Improving a nanobody against a DUF5655 domain-containing protein

The target is a DUF5655 domain-containing protein from Bacteroidota.

Target sequence: MRTYHPRLSEAKTWDYIEKRYIANWQDVHERLVELIRHIKSSDYKDRLYGSTSMDKLVISIYNPIDYDKEVLHITFDTWTRKWNFKYFAMPFQKPQFVRTYDEEQGIEKFDNFIKMLKWQKITSL

Starting nanobody, numbered sequentially along the chain: QVQLQESGGGLVQPGGSLRLSCAASGTGASFYSAGWYRQAPGKERELVASIGSRGRTLYAESVEGRFTISRDNVKNTLYLQMNSLKPEDTAMYYCRDFRQPSWGQGTQVTVSS

In silico complex, binder last:
């Protein structure tokens, strides 16, 4: 694509994201709501920035979210009841890490994934 | 087992309109919370429209204002009205109920001058 396209996306508050999932997805994405509440109730709320694309949760350590930089995409497959985490380290490339987890592992695996990315140590840019 | 059959695709000029249909059949067939996906050559399948169990709709930014999803649970049919079509809407279109496995065969939409 060669037309000008802003590579920045406004981060939403975690309250906004929760309300949007409840309003649009409450019947099928209860696990994503639980994850969002986990983020809201933890130190993550001050270091992680979120946005959505349909049912995909987009998470970044940059505000505004910068698609020229690393980003984490989280989806939940409502039939298989499995999580899919995709980490993109570089723009326009295949994801560097792709992981699928069982339904009940979501919060634990999220914490482990953030630790693996070293996103818990983002106090200096 | 639930089977899905998409129809209504075709070749249209930019600015044209198409109405896609998705018929669900088989034991337990219904649309609870459902959506339309599309896949262009070389790209990932993407969700472009969804309708929740209570009828709330949501659209990808690229199609909002142009596409309208609806359903008829008496006929077990999901619809996508596509207006103001653009070349970038060219793709194979698939429907899915979010609680059912399976993709249908899809229906091709081609928008070219």
């Amino acid at each position: 694509m060669r037309t000008y396209h802003p590579r920045l996306s406004e981060a939403k508050t975690w309250d906004y994201i929760e309300k949007r999932y409840i309003a649009n997805w409450q019947d099928v994405h209860e696990r994503l709501v639980e994850l969002i509440r986990h983020i809201k109730s933890s130190d993550y709320k001050d270091r992680l920035y979120g946005s959505t694309s349909m049912d995909k949760l987009v998470i970044s350590i940059y505000n505004p979210i910068d698609y020229d930089k690393e980003v984490l995409h989280i989806t939940f497959d409502t039939w298989t009841r499995k999580w899919n985490f995709k980490y993109f380290a570089m723009p326009f490339q295949k994801p560097q890490f792709v992981r699928t987890y069982d339904e009940e592992q979501g919060i634990e695996k999220f914490d482990n994934f953030i630790k693996m990315l070293k996103w818990q140590k983002i106090t200096s840019l | 087992q639930v089977q899905l059959q998409e129809s209504g695709g075709g070749l249209v000029q930019p600015g044209g309109s198409l109405r896609l249909s998705c018929a669900a059949s088989g034991t337990g067939a219904s649309f609870y919370s459902a959506g339309w996906y599309r896949q262009a050559p070389g790209k990932e399948r993407e969700l472009v429209a969804s309708i929740g169990s209570r009828g709330r709709t949501l659209y990808a930014e690229s199609v909002e204002g142009r596409f309208t999803i609806s359903r008829d649970n008496v006929k077990n049919t999901l619809y996508l009205q596509m207006n103001s079509l653009k070349p970038e809407d060219t793709a194979m279109y698939y429907c899915r109920d979010f609680r059912q496995p399976s993709w249908g065969q899809g229906t091709q939409v081609t928008v070219s001058s």

Every structure and effect described here comes from comparing computed predictions, and none has been measured.

1. After S50N+R99K, the binder is predicted to gain affinity over the starting sequence. In CDR2, N50 rests against target W25 as the serine did. In CDR3, K99 gives up the arginine's hydrogen bond to the backbone of target D27, while neighboring F98 picks up contacts with target H29 and T78. This round cannot apportion the credit, and both mutations enter the parent sequence, the best design so far.

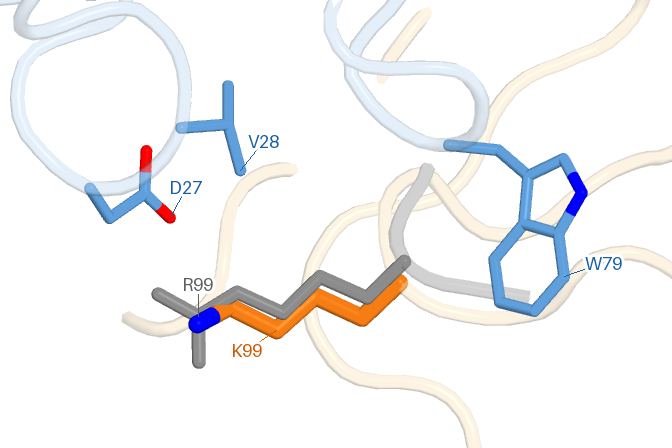
R99K near target D27, V28 and W79, with the old side chain in gray, the new one in orange and target residues in blue. Here and below, any dashes link polar atoms that lie close in one sampled model; the text counts only contacts that most of the models share.

2. L58V, compared with the parent sequence, is predicted to enhance affinity. This CDR2 position lies against target N24, W25 and M54 with either side chain, but now binder S33 hydrogen-bonds to target D27 and binder S53 presses against it. The shorter valine may let the loops settle closer while still covering a largely hydrophobic patch. L58V is carried forward.

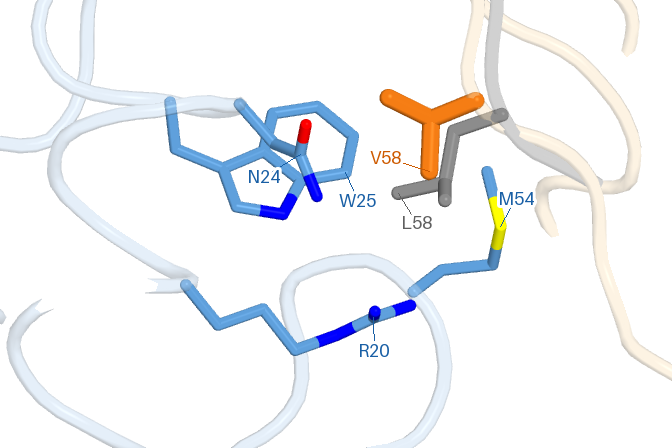
L58V beside target R20, N24, W25 and M54.

3. The affinity prediction for S33A+F98Y+P101I is a steep decline from the parent sequence. Alanine removes the CDR1 hydroxyl that bonds to target D27. In CDR3, tyrosine adds a hydroxyl to a ring lodged among target W25, V28, H29 and T78, and isoleucine replaces the proline lying on target W79. The variant cannot be placed reliably on the target, so the cause stays open.

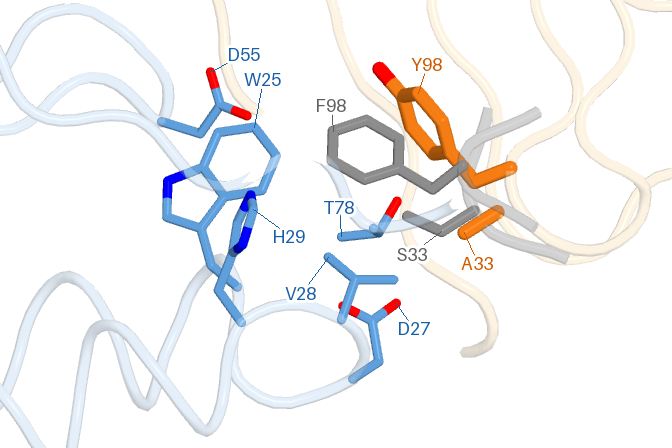
F98Y and S33A laid onto the parent's pose, near target W25, D27, V28, H29 and T78.

4. If S33D+V58Y+K99R is applied, predicted binding drops sharply. Aspartate brings a negative charge where binder S33 bonds to the acidic target D27, and tyrosine adds bulk at the target's W25 and M54 patch. Arginine replaces a lysine that only grazes target W79. Repulsion and crowding are plausible, but no dependable bound structure emerges to confirm either.

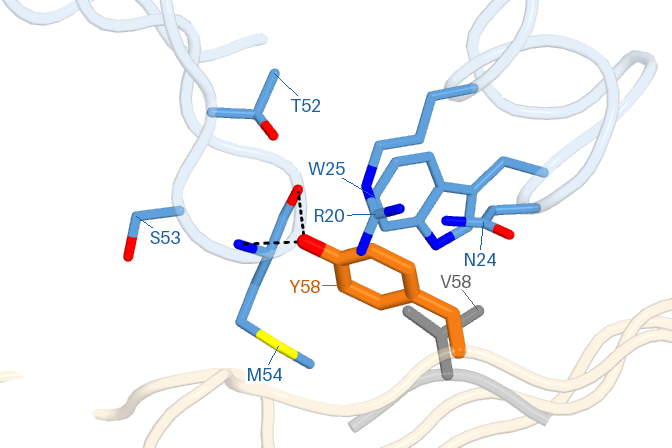
V58Y with target N24, W25 and M54 among the surrounding residues.

5. After S53Y, the binder is expected to lose affinity relative to the parent sequence. S53 in CDR2 holds target D27 through both backbone and side-chain hydrogen bonds, whereas tyrosine hardly reaches it. Both residues carry a hydroxyl, but the short serine probably puts it where the aspartate can use it.

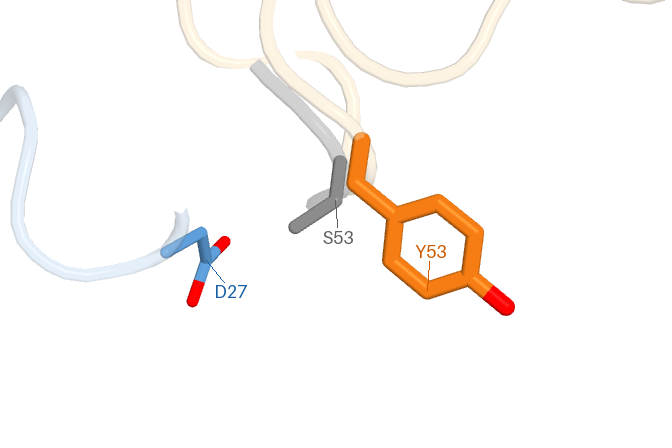
S53Y next to target D27.

6. N50S, compared with the parent sequence, is predicted to reduce affinity greatly. The restored serine hydrogen-bonds to target W25, and binder R96 gains a salt bridge to target D77. However, binder Y32 loses target D27 and V28, and binder L47 loses target W25. The new polar contacts apparently do not repay the lost packing, and this lone reversion supports asparagine over serine in the current parent.

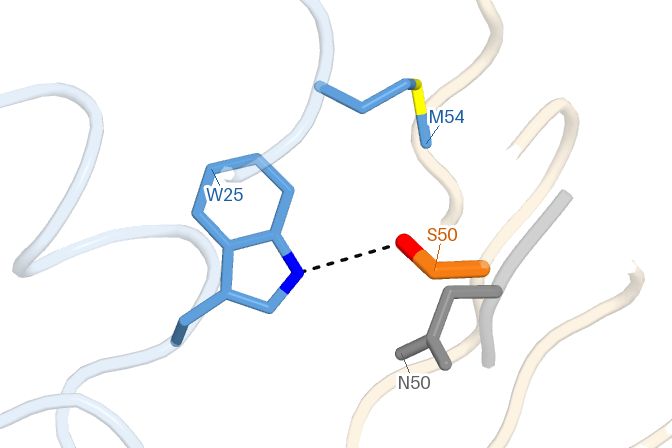
N50S beside target W25 and M54.

7. For Y59W+F98L+Q100Y, the affinity forecast is a large decline from the parent sequence. Binder Y59 and Q100 only skim target M54 and W79, respectively, while binder F98 sits against target W25, V28, H29 and T78. Losing that well-surrounded ring is a reasonable suspect, although the mutations come together and the variant's position on the target is uncertain.

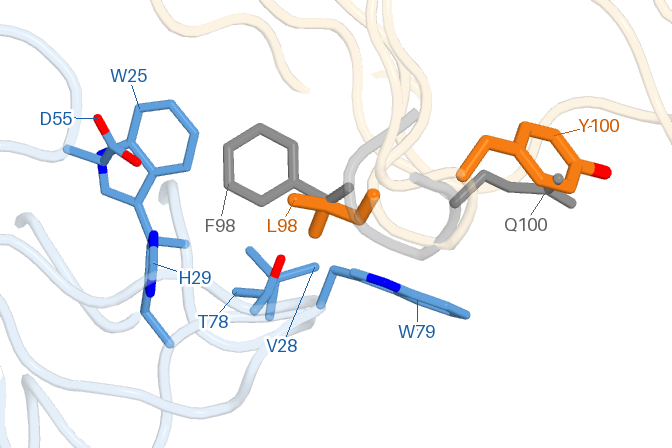
F98L and Q100Y laid onto the parent's pose, near target W25, V28, H29, T78 and W79.

8. If Y32F+Y59Q is applied, predicted binding stays about flat. In CDR1, F32 keeps the tyrosine's contacts with target D27 and V28, and in CDR2, Q59 remains at the fringe of target M54. The hydrogen bond from binder S33 to target D27 disappears without an evident net cost. Neither tyrosine seems essential, but the parent sequence is kept.

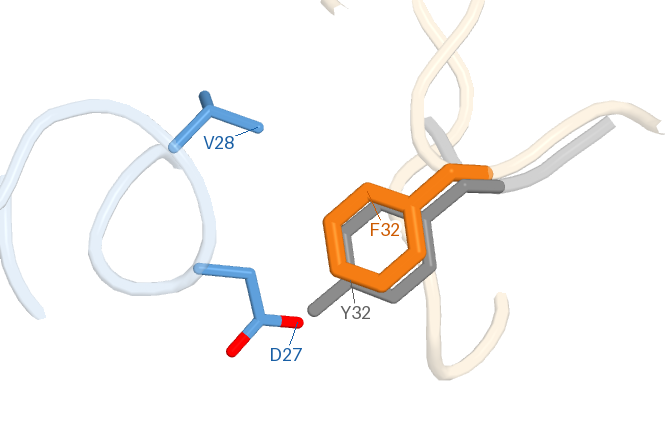
Y32F beside target D27 and V28.

9. After N50F+V58G+P101D, the binder shows a large predicted loss in affinity. Phenylalanine enlarges the residue facing target W25, glycine strips away the side chain covering target N24, W25 and M54, and aspartate puts a charge where proline meets target W79. Any of these could disturb the packing, and without a trustworthy model of the complex they cannot be told apart.

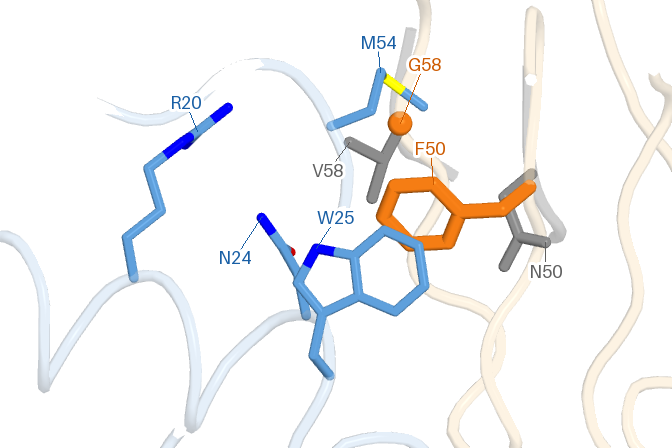
N50F and V58G with target R20, N24, W25 and M54.

10. V58Y alone, compared with the parent sequence, is predicted to weaken affinity severely. Tyrosine adds a hydrogen bond to target N24 but loses the valine's contact with target W25. Although binder R96 now reaches target W79, binder S33 and S53 both lose bonds to target D27. The large ring may prop the binder away from that aspartate.

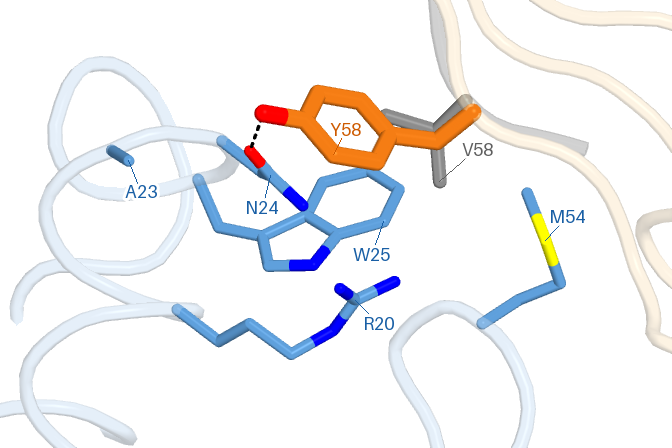
V58Y among target R20, A23, N24, W25 and M54.

11. The affinity prediction for N50S+S53R+K99R is a decline from the parent sequence. Binder S50 only brushes target W25 and M54, R53 lets go of target D27, and binder F98 loses packing with target H29 and T78. Binder R99 and R56 regain hydrogen bonds to the backbones of target D27 and A23, respectively, which may help explain why the loss is milder than with N50S alone.

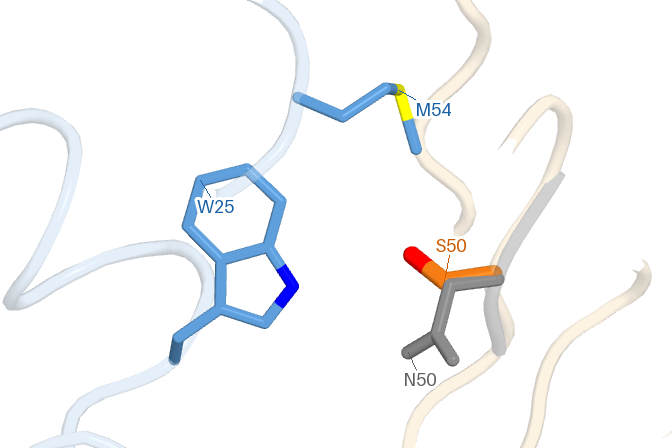
N50S shown with target W25 and M54.

12. If S33V+S53T+K99Y is applied, binding is expected to go down. Binder V33 trades a hydrogen bond for packing against target D27 and V28. Binder T53 keeps a side-chain bond to target D27 but lacks the backbone one, and binder Y99 bonds to that aspartate's backbone and meets target V28. Meanwhile, binder Y32 loses both target residues, so the larger side chains may simply displace existing contacts.

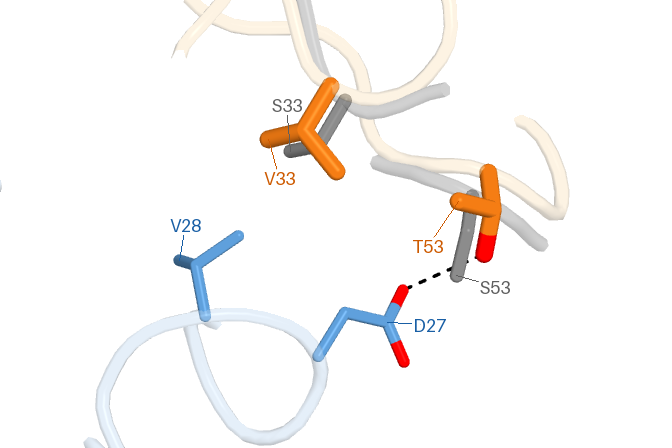
S53T and S33V near target D27 and V28.

13. After V58F, the modelled affinity falls far below that of the parent sequence. Phenylalanine still covers target N24, W25 and M54, yet the contacts that binder S33 and S53 gained with target D27 in round 2 vanish. Leucine, tyrosine and phenylalanine all trail valine, which suggests that position 58 has little room for bulk.

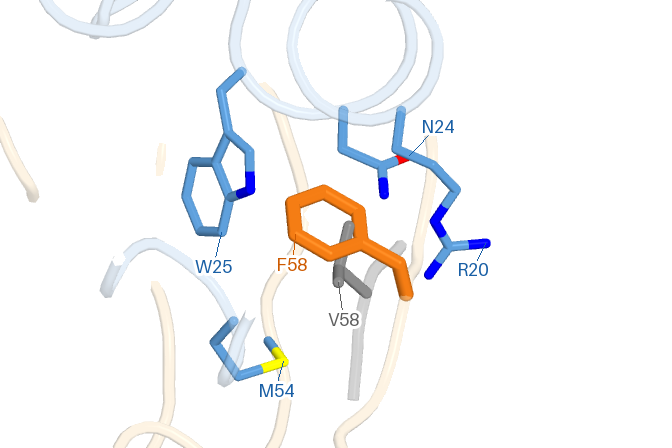
V58F beside target R20, N24, W25 and M54.

14. Y32S+G52Y+K99M, compared with the parent sequence, is predicted to cut affinity sharply. Serine removes the CDR1 ring lying on target D27 and V28, tyrosine replaces a CDR2 glycine at the edge of target D27, and methionine removes a charge near target W79. No convincing binding arrangement is found, so crowding at position 52 is only one possibility.

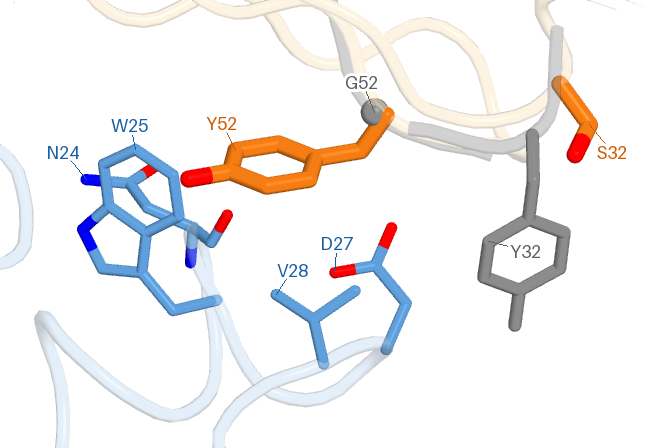
G52Y and Y32S laid onto the parent's pose, near target N24, W25, D27 and V28.

15. For S33A+N50S, the computed affinity is far below that of the parent sequence. Binder A33 cannot offer a hydroxyl to target D27, and binder S50 keeps only a glancing contact with target W25. Binder S53 also loosens its hold on target D27, and binder Y32 leaves target V28. Since N50S is very costly by itself, the alanine's share is unclear.

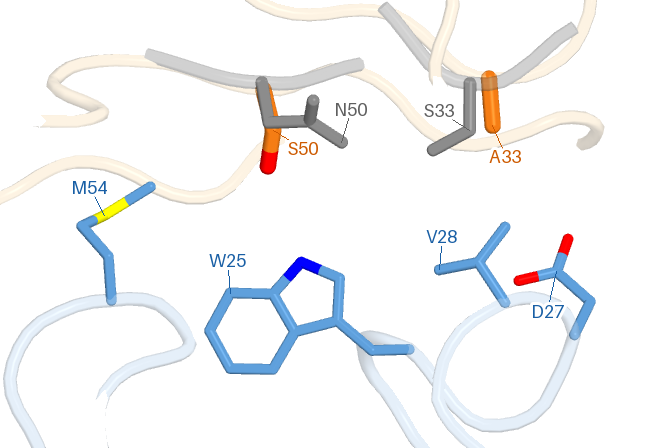
N50S and S33A with target W25, D27, V28 and M54.

16. If N50I+S53K is applied, predicted binding goes down steeply. Isoleucine puts a branched, nonpolar group against target W25, and lysine replaces the serine bonded to target D27. A positive charge might seem to suit an aspartate, but a long side chain may be unable to reproduce the serine's close fit. The modelled complex is too uncertain to settle this.

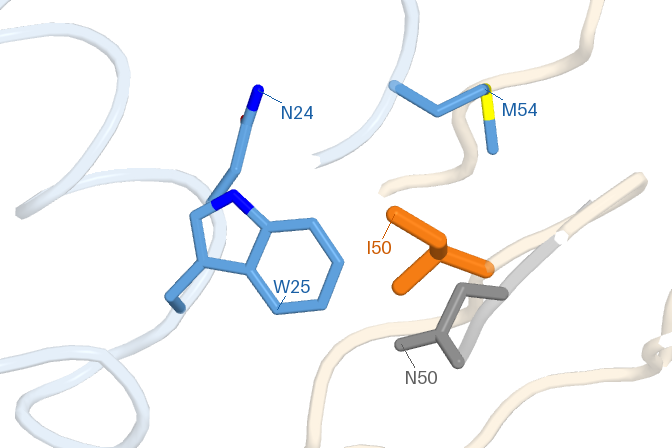
N50I near target N24, W25 and M54.

17. After Y32V+N50Y+G52N, the binder shows a large predicted gain in affinity over the parent sequence. Binder Y50 lies against target W25 and also hydrogen-bonds to target D27, a good use of a ring tipped with a hydroxyl. Where glycine made little contact, binder N52 bonds to the backbone of target A23 and N24. Binder R96 now forms a salt bridge with target D77, bonds to target T78 and leans on target W79. These gains appear to outweigh the losses: binder V32 scarcely meets target D27, binder S53 loses its side-chain bond there, and binder F98 leaves target W25 and H29. No mutation is isolated, and all three join the parent sequence.

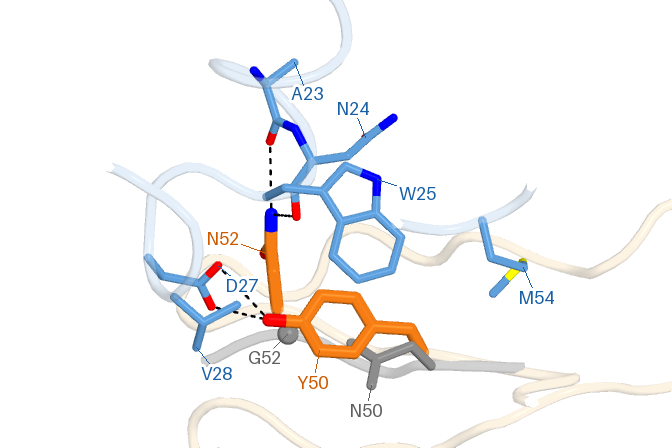
N50Y and G52N among target A23, N24, W25, D27, V28 and M54.

18. F98Y, compared with the new parent sequence, is predicted to reduce affinity. Tyrosine retains the contact with target V28 and the backbone bond to target W79, but exchanges the backbone bond to target T78 for packing. Binder K99 also slips off target V28. Making room for the extra hydroxyl probably shifts CDR3.

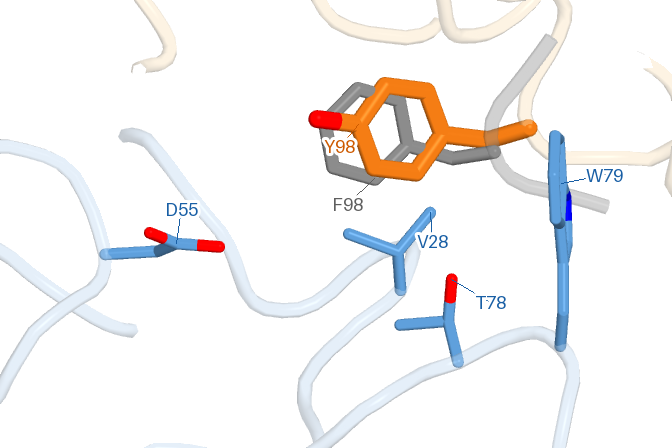
F98Y beside target V28, D55, T78 and W79.

19. The affinity prediction for S33D+S53Y+Y59H is a large decline from the parent sequence. Binder D33 touches target V28 instead of bonding to target D27, binder Y53 finds no lasting partner, and binder H59 stays marginal near target M54. Binder Y50 and K99 also lose their bonds to target D27, as does binder R96 to target T78. Charge repulsion and bulk may together unravel the network around the aspartate.

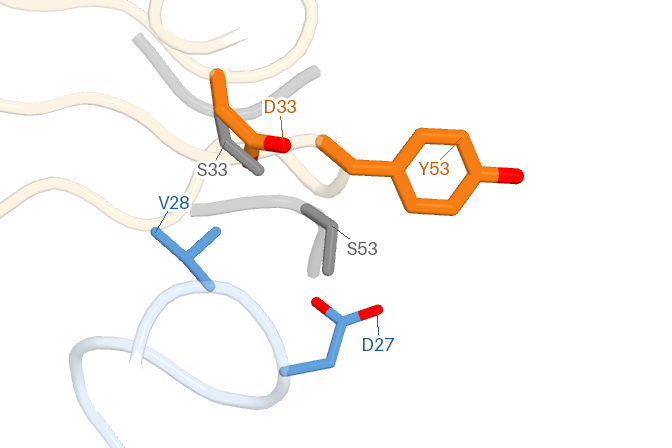
S33D and S53Y near target D27 and V28.

The best design comes from round 17. It carries Y32V+N50Y+G52N+L58V+R99K and is predicted to bind far better than the starting nanobody.

Final sequence: QVQLQESGGGLVQPGGSLRLSCAASGTGASFVSAGWYRQAPGKERELVAYINSRGRTVYAESVEGRFTISRDNVKNTLYLQMNSLKPEDTAMYYCRDFKQPSWGQGTQVTVSS

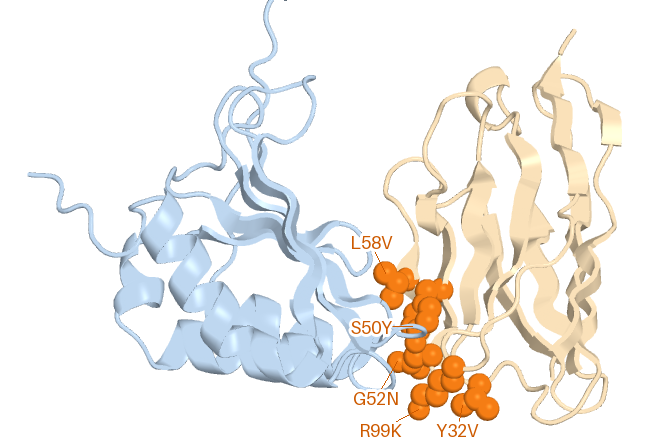
The whole final complex, with the target in pale blue, the binder in pale orange and the side chains that differ from the start as orange spheres.

The predictions favor a binder that surrounds target D27 with hydrogen bonds, supplied here by binder S33, Y50, S53 and K99. Small serines fare best at binder positions 33 and 53. Tyrosine at 50 links target W25 and D27, and asparagine at 52 reaches the backbone of target A23 and N24, although their benefit is seen only together with binder V32.

The target's W25 and M54 patch favors modest hydrophobic side chains, with valine at binder position 58 supported by framework L47 and A60. Along target D77, T78 and W79, binder R96 supplies a positive charge, D97 and F98 provide backbone bonds, and P101 and W103 cover the tryptophan. Phenylalanine is preferred to tyrosine at 98.

The clearest things to avoid are aromatic rings at binder position 58, serine at 50 and tyrosine at 53. Combined mutations also argue, less directly, against aspartate at 33 and long basic residues at 53. Across the interface, the predictions favor judging each new contact by what it costs the others.